A tryptophan sits on a helix in this site, amid several positively charged arginines. The target is a helix-turn-helix domain protein from Planctomycetia, and the binder is a nanobody.

Target sequence: MQNQARSNVLLVNAREAATMLAVSPRKLWAMTFEETPSLPYVRCGRLVRYSPNDLRRWIDVQRKGGDNDE

Starting nanobody: EVQLLESGGGLVQAGDSLRLSCAASGRTDDTFAMGWFRQAPGKEREFVAAIDLFGGSTYYADSVKGRFTISRDNAKNTVYLQMNSLKPEDTAIYYCAAQLANDFTVSYEPDEYDYWGQGTQVTVSS

Here is the predicted structure of the unmutated complex.
């Protein structure tokens, strides 16, 4: 019944994004609003949302000491 | 799970001040905002004030701006509501509430708050 629900989601909320990045919600807030380069987000009215694809691209920019992306 | 415990309510005269406290315990690292709502007899619960626990921004209902101040003590996981120049229309049960970090935006709506205290009575006599 509940299969594929997350694979159909285009945006996630802040608590979900923090879990995906393995950081606290407070750290996610700082990454979004205080730190540079900023974590990209989407504002839907007053709501803050994150694109999993944007999070993946952001991770690639942060990568150090590893192989090239494939 | 977050537990909220209010204190500081009571009976005061118009023009007096009163300070409410709300201590949060349990798993508080997911809490984005804490605030206060109030409910007078026969009325719905209404927003009073809130503070963003990450960025520190404060928010007030128009009816209390300039008279009430919300503040926090992170070392104690405690939020305070300093209520100055109290009026009889401030008489209500005051509830502490906590909002989870889903949206990073403080809400004025009671149904957006995830945890609630038991309430503390504030009565302002003329």
């Amino acid at each position: 019944m509940q299969n594929q629900a997350r694979s159909n989601v285009l945006l996630v909320n802040a608590r979900e994004a923090a879990t995906m990045l393995a950081v606290s919600p407070r750290k996610l807030w700082a990454m979004t609003f205080e730190e540079t380069p900023s974590l990209p987000y989407v504002r839907c009215g007053r709501l803050v949302r994150y694109s999993p694809n944007d999070l993946r691209r952001w991770i690639d920019v942060q990568r150090k000491g590893g192989d090239n992306d494939e | 799970e977050v537990q909220l415990l209010e204190s500081g309510g009571g009976l005061v005269q118009a023009g007096d001040s009163l300070r409410l406290s709300c201590a949060a315990s349990g798993r508080t690292d997911d809490t984005f905002a804490m605030g206060w709502f109030r409910q007078a007899p026969g009325k719905e619960r209404e927003f009073v004030a809130a503070i963003d626990l990450f960025g520190g921004s404060t928010y007030y209902a128009d009816s209390v701006k300039g008279r009430f101040t919300i503040s926090r003590d992170n070392a104690k996981n405690t939020v305070y509501l300093q209520m100055n120049s109290l009026k009889p229309e401030d008489t209500a049960i005051y509830y502490c509430a906590a909002q989870l970090a889903n949206d990073f935006t403080v809400s004025y709506e009671p149904d957006e708050y995830d945890y609630w205290g038991q309430g503390t009575q504030v009565t302002v006599s003329s």

All structures are models, and each outcome is a computed change in binding rather than an experimental finding. Numbering runs sequentially along each chain and follows no antibody scheme. Substitutions are always in the nanobody, and target residues are identified as such.

At the start, the nanobody's CDR3 loop hydrogen-bonds to the backbone at target A14 and R15, and sets F104 against target A14, L28, W29, F33, V48 and Y50. F54 in CDR2 covers target P25, R26 and W29. D30 and D103 form salt bridges with target R15 and R49, respectively.

## Mutant 1: positions 31, 102 and 108

The substitutions are T31→V in CDR1, and N102→D and Y108→L in CDR3. Only N102 has steady contacts, a backbone hydrogen bond with target A14 and packing against target R15. The mutant ranks better and becomes the current lead.

D102 keeps both contacts and adds a salt bridge to R15, while D30 loses its own. A101 now reaches target P25, and F104 leaves target F33. The new charge pair may help, although it is not tested alone.

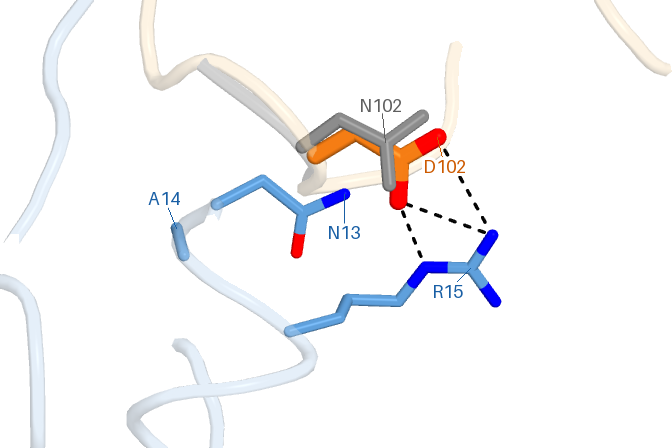
N102→D beside target N13, A14 and R15, with the old side chain gray, the new one orange and target residues blue. Each close-up shows one of several predicted models, with close polar atoms joined by dashes; the text follows the consensus of the predictions, so the two can differ.

## Mutant 2: positions 100 and 102

L100→A and D102→T alter two residues that lie against target R15, one of them salt-bridged to it. The prediction is essentially unchanged, and the current lead stays.

A100 only grazes R15. T102 retains the packing and backbone bond but has no charge. D30 resumes its bridge to R15, which may compensate.

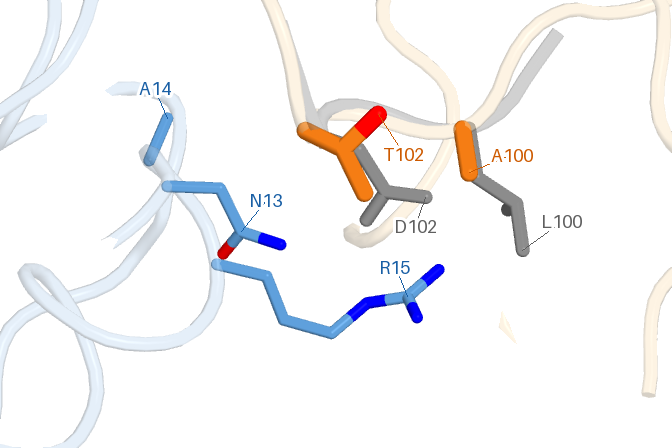
D102→T and L100→A near target N13, A14 and R15.

## Mutant 3: positions 31, 100 and 105

V31→T reverts a residue without steady contacts, L100→E replaces one resting on target R15, and T105→V replaces one that touches target R46 and hydrogen-bonds to its backbone. This mutant is far inferior by the score.

No reliable pose emerges, so the cause is uncertain. Evidently, placing an acid near an arginine does not ensure a predicted gain.

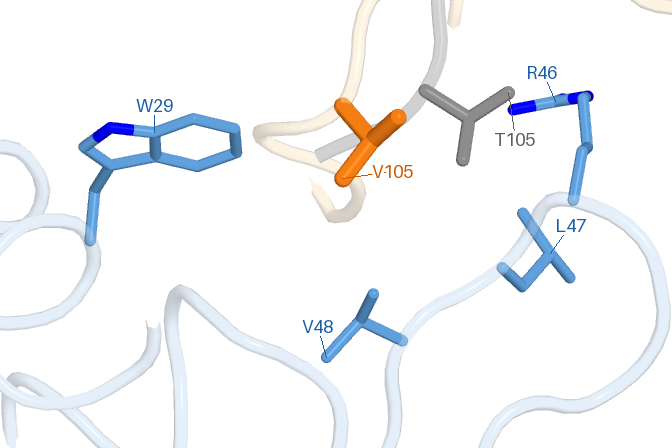
T105→V with target W29, R46, L47 and V48.

## Mutant 4: positions 53, 54 and 103

Here the substitutions are L53→W, F54→Y and D103→L. L53 makes a backbone hydrogen bond to target R26, and F54 covers the P25, R26 and W29 patch. D103 lies along a target strand, touching L47, bonding to the V48 backbone and pairing with R49. The mutant comes out far behind in the prediction.

The model cannot place it with confidence. Crowding in CDR2 and the loss of the acid are both plausible causes.

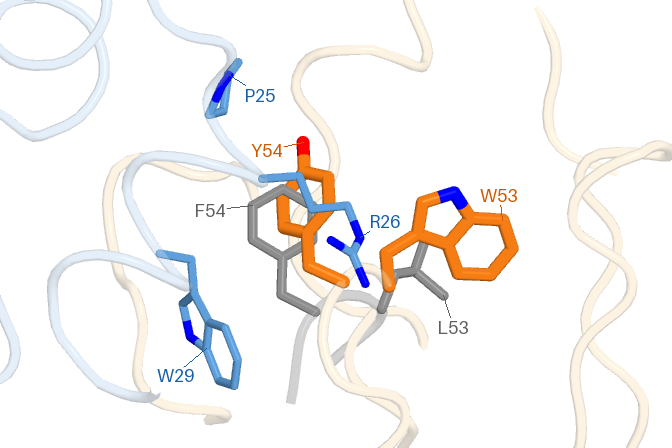
F54→Y and L53→W at target P25, R26 and W29.

## Mutant 5: positions 32 and 101

F32→I changes a CDR1 residue that brushes target W29, and A101→G removes a methyl group resting on target P25. The pair is predicted to impair binding severely.

The pose is uncertain. Both substitutions shed nonpolar surface, and glycine may also loosen CDR3.

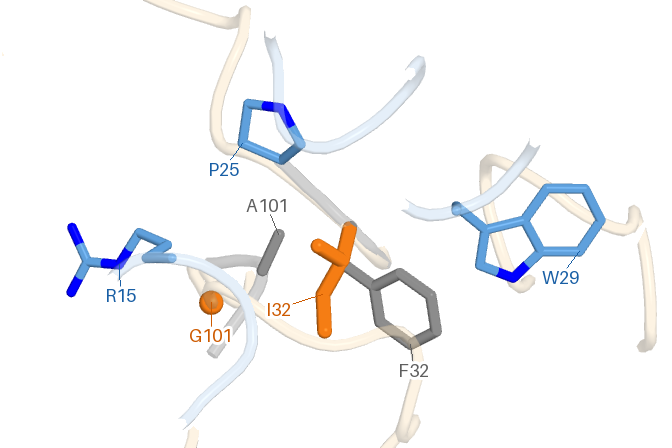
A101→G and F32→I laid onto the current lead's pose, with target R15, P25 and W29.

## Mutant 6: positions 53, 102 and 103

L53→Q, at the backbone bond to target R26, accompanies D102→V and D103→W, which replace the acidic partners of target R15 and R49. The mutant ranks much worse.

It has no convincing pose. Removing two negative charges opposite arginines is a likely liability, as is the bulk of tryptophan.

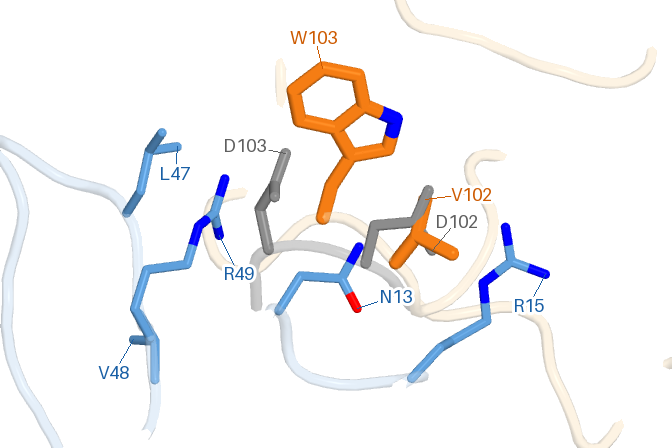
D102→V and D103→W laid onto the current lead's pose, near target R15, L47, V48 and R49.

## Mutant 7: positions 99 and 105

Q99→E changes a residue with no steady target contact, and T105→V removes the hydroxyl bonded to the backbone of target R46. The mutant is superior by the score and becomes the current lead.

V105 still rests against R46, and F32 now packs on target W29. E99 makes no steady contact but may complement the site's positive charge from a distance. The hydroxyl appears dispensable, which shifts suspicion in mutant 3 toward L100→E.

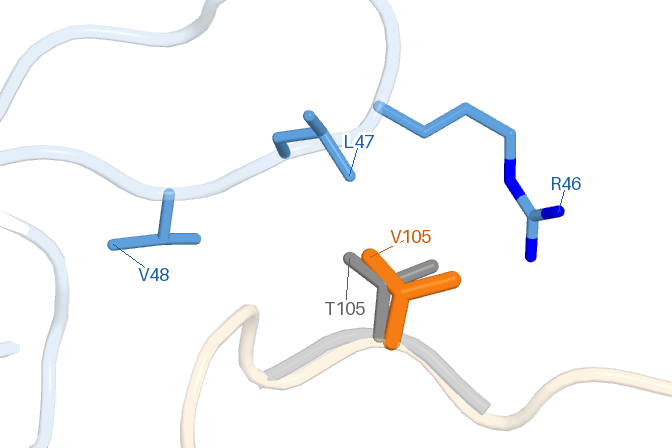
T105→V beside target R46, L47 and V48.

## Mutant 8: positions 100 and 105

L100→I and V105→E replace side chains that lean on target R15 and R46, respectively. Together they are predicted to impair binding.

E105 gains a salt bridge to R46, but I100 hardly reaches R15, and D30 and F32 lose their packing on target R15 and W29. An exposed salt bridge, competing with water, may not repay those losses.

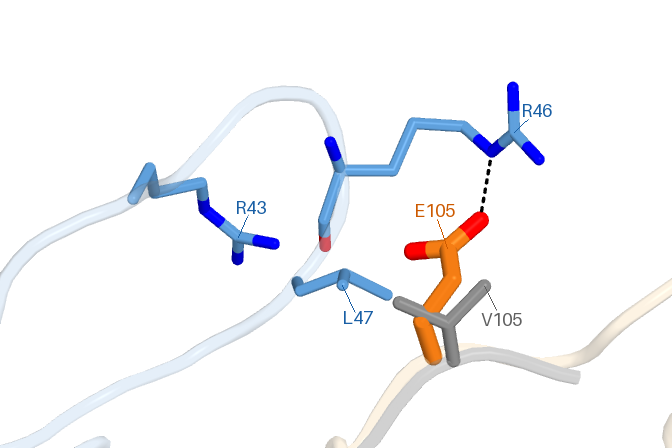
V105→E near target R43, R46 and L47.

## Mutant 9: positions 101 and 103

A101→E enlarges a residue that touches target P25 and bonds to the backbone of target R15. D103→M replaces the partner of target R49. The mutant falls far behind in the prediction.

No dependable pose is found. Glutamate may not fit in alanine's space, and methionine cannot form a salt bridge.

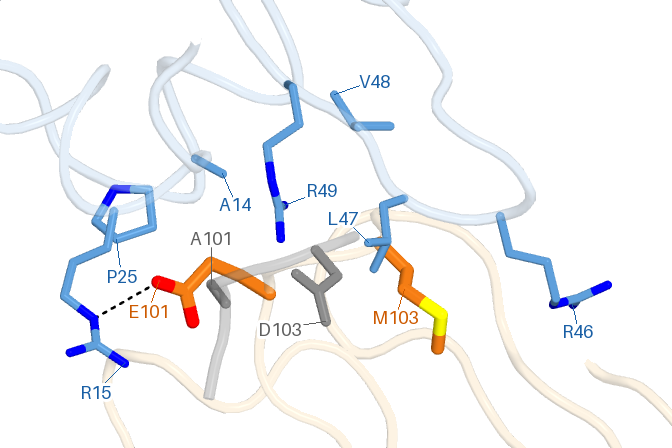
D103→M and A101→E among target R15, P25, L47, V48 and R49.

## Mutant 10: positions 100 and 110

L100→I, at target R15, is paired with P110→A, a CDR3 position without steady contacts. The result ranks far worse.

I100 again only skims R15. V105 gains target L47, but D30 leaves R15 and A101 loses its backbone bond to it. Proline may help hold the loop in shape, though isoleucine's branching near the backbone could also disturb it.

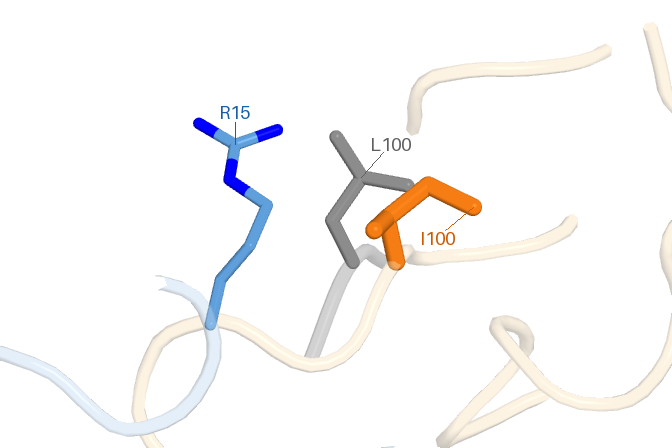
L100→I beside target R15.

## Mutant 11: positions 30 and 103

D30→G removes a side chain lying against target R15, and D103→F replaces the acid facing target R49. By the score, the mutant is greatly inferior.

F103 keeps the backbone bond to target V48 and touches target N13, L47 and R49, but the salt bridge is gone. G30 just grazes target P25, and F32 leaves target W29. Wider packing apparently cannot offset these losses.

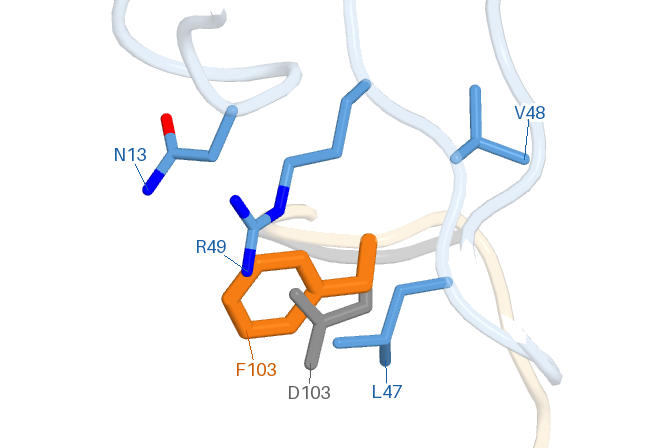
D103→F against target N13, L47, V48 and R49.

## Mutant 12: positions 29 and 101

D29→Q changes a residue at the fringe of target P25. A101→G alters one that packs on P25 and bonds to the target R15 backbone. The prediction puts this mutant far behind.

Q29 has no steady contact, and G101 loses both of alanine's interactions, only brushing target A14. D30 shifts from R15 to P25, D102 gains packing on R15, and F32 leaves target W29. Glycine could still make the backbone bond, so its loss suggests that the methyl group helps position the loop.

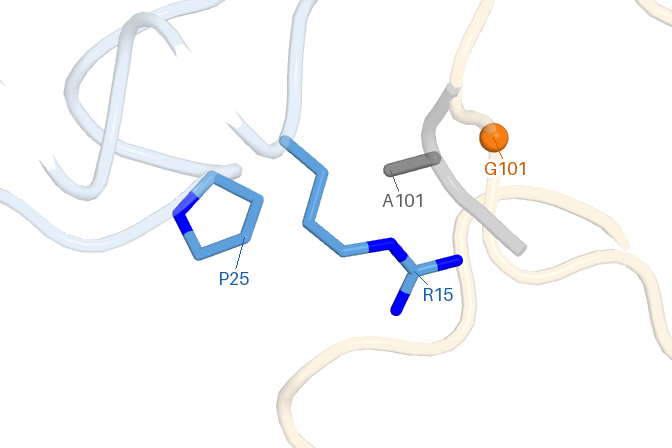
A101→G with target R15 and P25.

## Mutant 13: positions 101 and 103

A101→Q lengthens the side chain beside target P25 and R15, while D103→L neutralizes the one paired with target R49. Predicted binding is badly impaired.

The pose is unreliable. The resemblance to mutant 9 suggests a need for a small residue at 101, an acid at 103, or both.

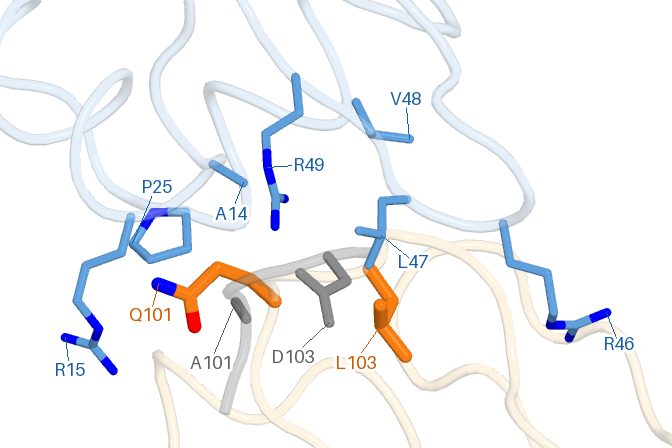
D103→L and A101→Q near target R15, P25, L47, V48 and R49.

## Mutant 14: positions 29 and 54

D29→S alters the light contact with target P25, and F54→G removes the ring covering target P25, R26 and W29. This mutant ranks much worse.

The model settles on no trustworthy pose. Losing the ring is the likelier cause, since glycine offers nothing to cover that patch.

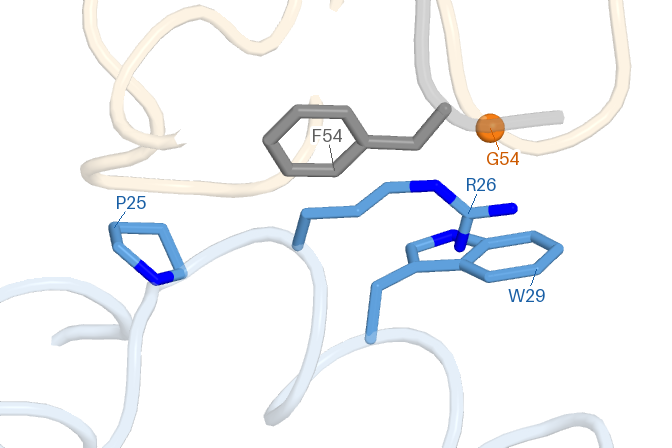
F54→G at target P25, R26 and W29.

## Mutant 15: positions 29 and 52

D29→S now accompanies D52→N in CDR2. The two aspartates only lightly touch target P25 and W29, respectively. The pair is predicted to improve binding, and the mutant becomes the current lead.

Both contacts remain slight and do not explain the gain. Serine is evidently tolerated at 29, which further implicates F54→G in mutant 14.

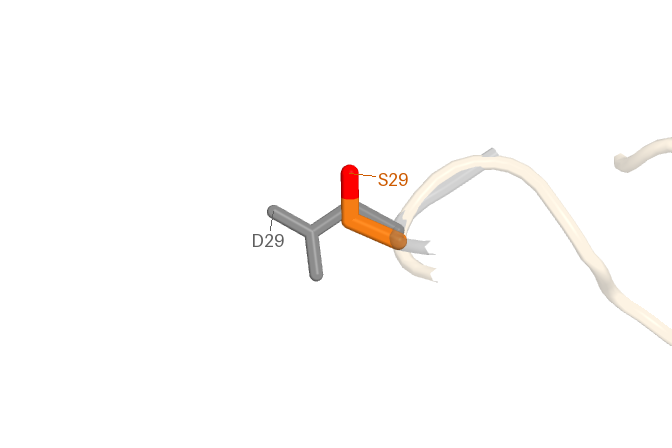
D29→S, with no target residue close enough to be drawn.

## Mutant 16: positions 54 and 102

F54→I replaces the ring on target P25, R26 and W29. D102→E lengthens the acid that bonds to the target A14 backbone and pairs with target R15. The mutant is far inferior by the score.

Its pose is unresolved. Hydrophobicity and charge are both conserved, so shape probably matters at one or both positions.

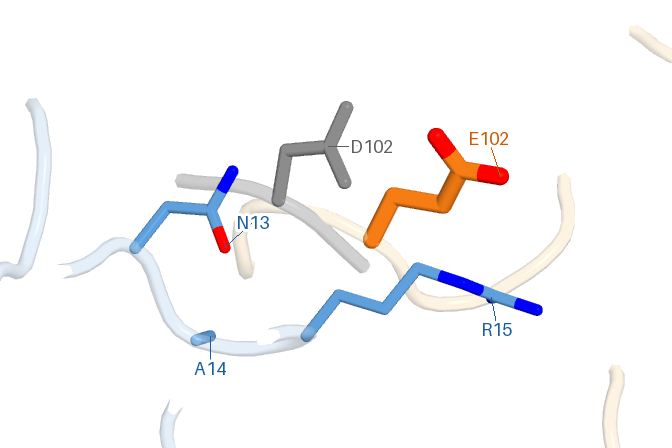
D102→E near target N13, A14 and R15.

## Mutant 17: positions 32, 54 and 104

F32→L, F54→W and F104→I replace three rings that all touch target W29. F104 also contacts target A14, L28, V48 and Y50. The mutant comes out far behind in the prediction.

It cannot be placed reliably. The aromatic cluster may need a close fit, but no single ring's contribution can be separated.

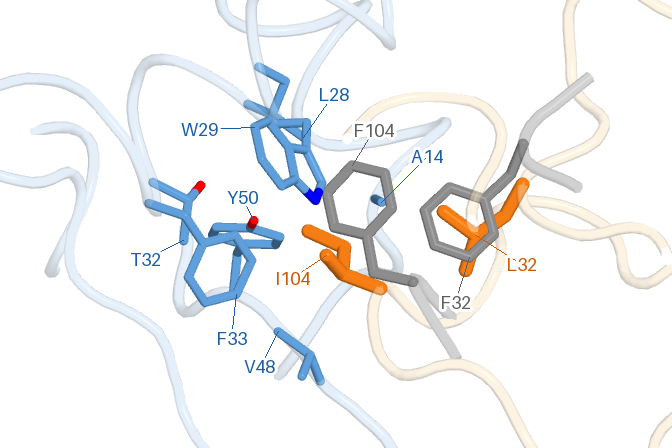
F104→I and F32→L around target A14, L28, W29, V48 and Y50.

## Mutant 18: positions 29, 54 and 103

The substitutions are S29→T at the edge of target P25, F54→Y on the target P25, R26 and W29 patch, and D103→Y opposite target R49. They are predicted to impair binding greatly.

T29 has no steady contact, and Y54 keeps the same partners. Y103 behaves like F103, retaining the backbone bond and adding target N13 while forfeiting the salt bridge. That loss is the most visible explanation.

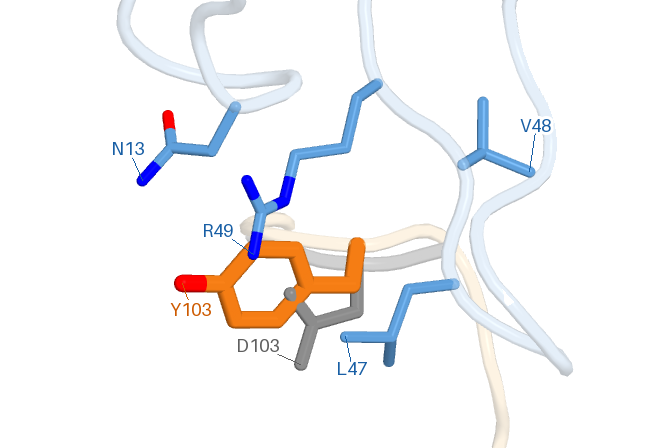
D103→Y against target N13, L47, V48 and R49.

## Mutant 19: positions 30 and 32

D30→G and F32→Q change the CDR1 residues that rest on target R15 and W29, respectively. The mutant ranks far worse.

No credible pose results. The loop gives up both an acid near an arginine and a ring against a tryptophan, and either could matter.

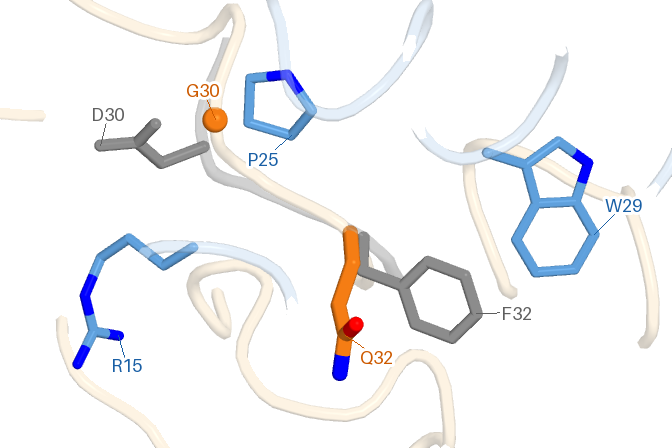
D30→G and F32→Q near target R15, P25 and W29.

## What the target wants

The best design is mutant 15, which ranks far better than the start and has a confidently modelled interface. It carries D29→S, T31→V, D52→N, Q99→E, N102→D, T105→V and Y108→L.

Final nanobody: EVQLLESGGGLVQAGDSLRLSCAASGRTSDVFAMGWFRQAPGKEREFVAAINLFGGSTYYADSVKGRFTISRDNAKNTVYLQMNSLKPEDTAIYYCAAELADDFVVSLEPDEYDYWGQGTQVTVSS

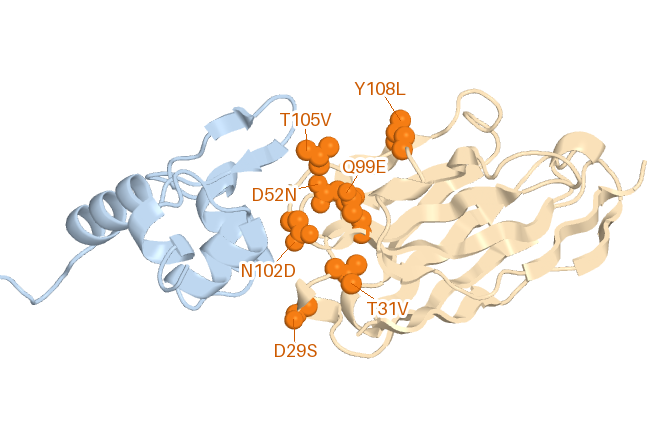
The whole final complex, with the target pale blue, the nanobody pale orange and side chains that differ from the start as orange spheres.

The predictions favor phenylalanines at nanobody positions 32, 54 and 104, gathered around target W29. They also favor a CDR3 whose backbone bonds to target R15, A14 and V48 through positions 101, 102 and 103. Within that stretch, alanine suits 101 beside target P25, and aspartate suits 103 opposite target R49.

Target R15 is best served in these models by D30, L100 and D102, although alanine at 100 with threonine at 102 ranks about as well. Valine suffices at 105 against target R46.

Because the substitutions come in groups, these preferences are inferences. The predictions argue against trading D103 for a hydrophobic residue, resizing A101, replacing the phenylalanines, or putting glycine at 30 or isoleucine at 100. They also caution against adding a salt bridge at the expense of existing packing.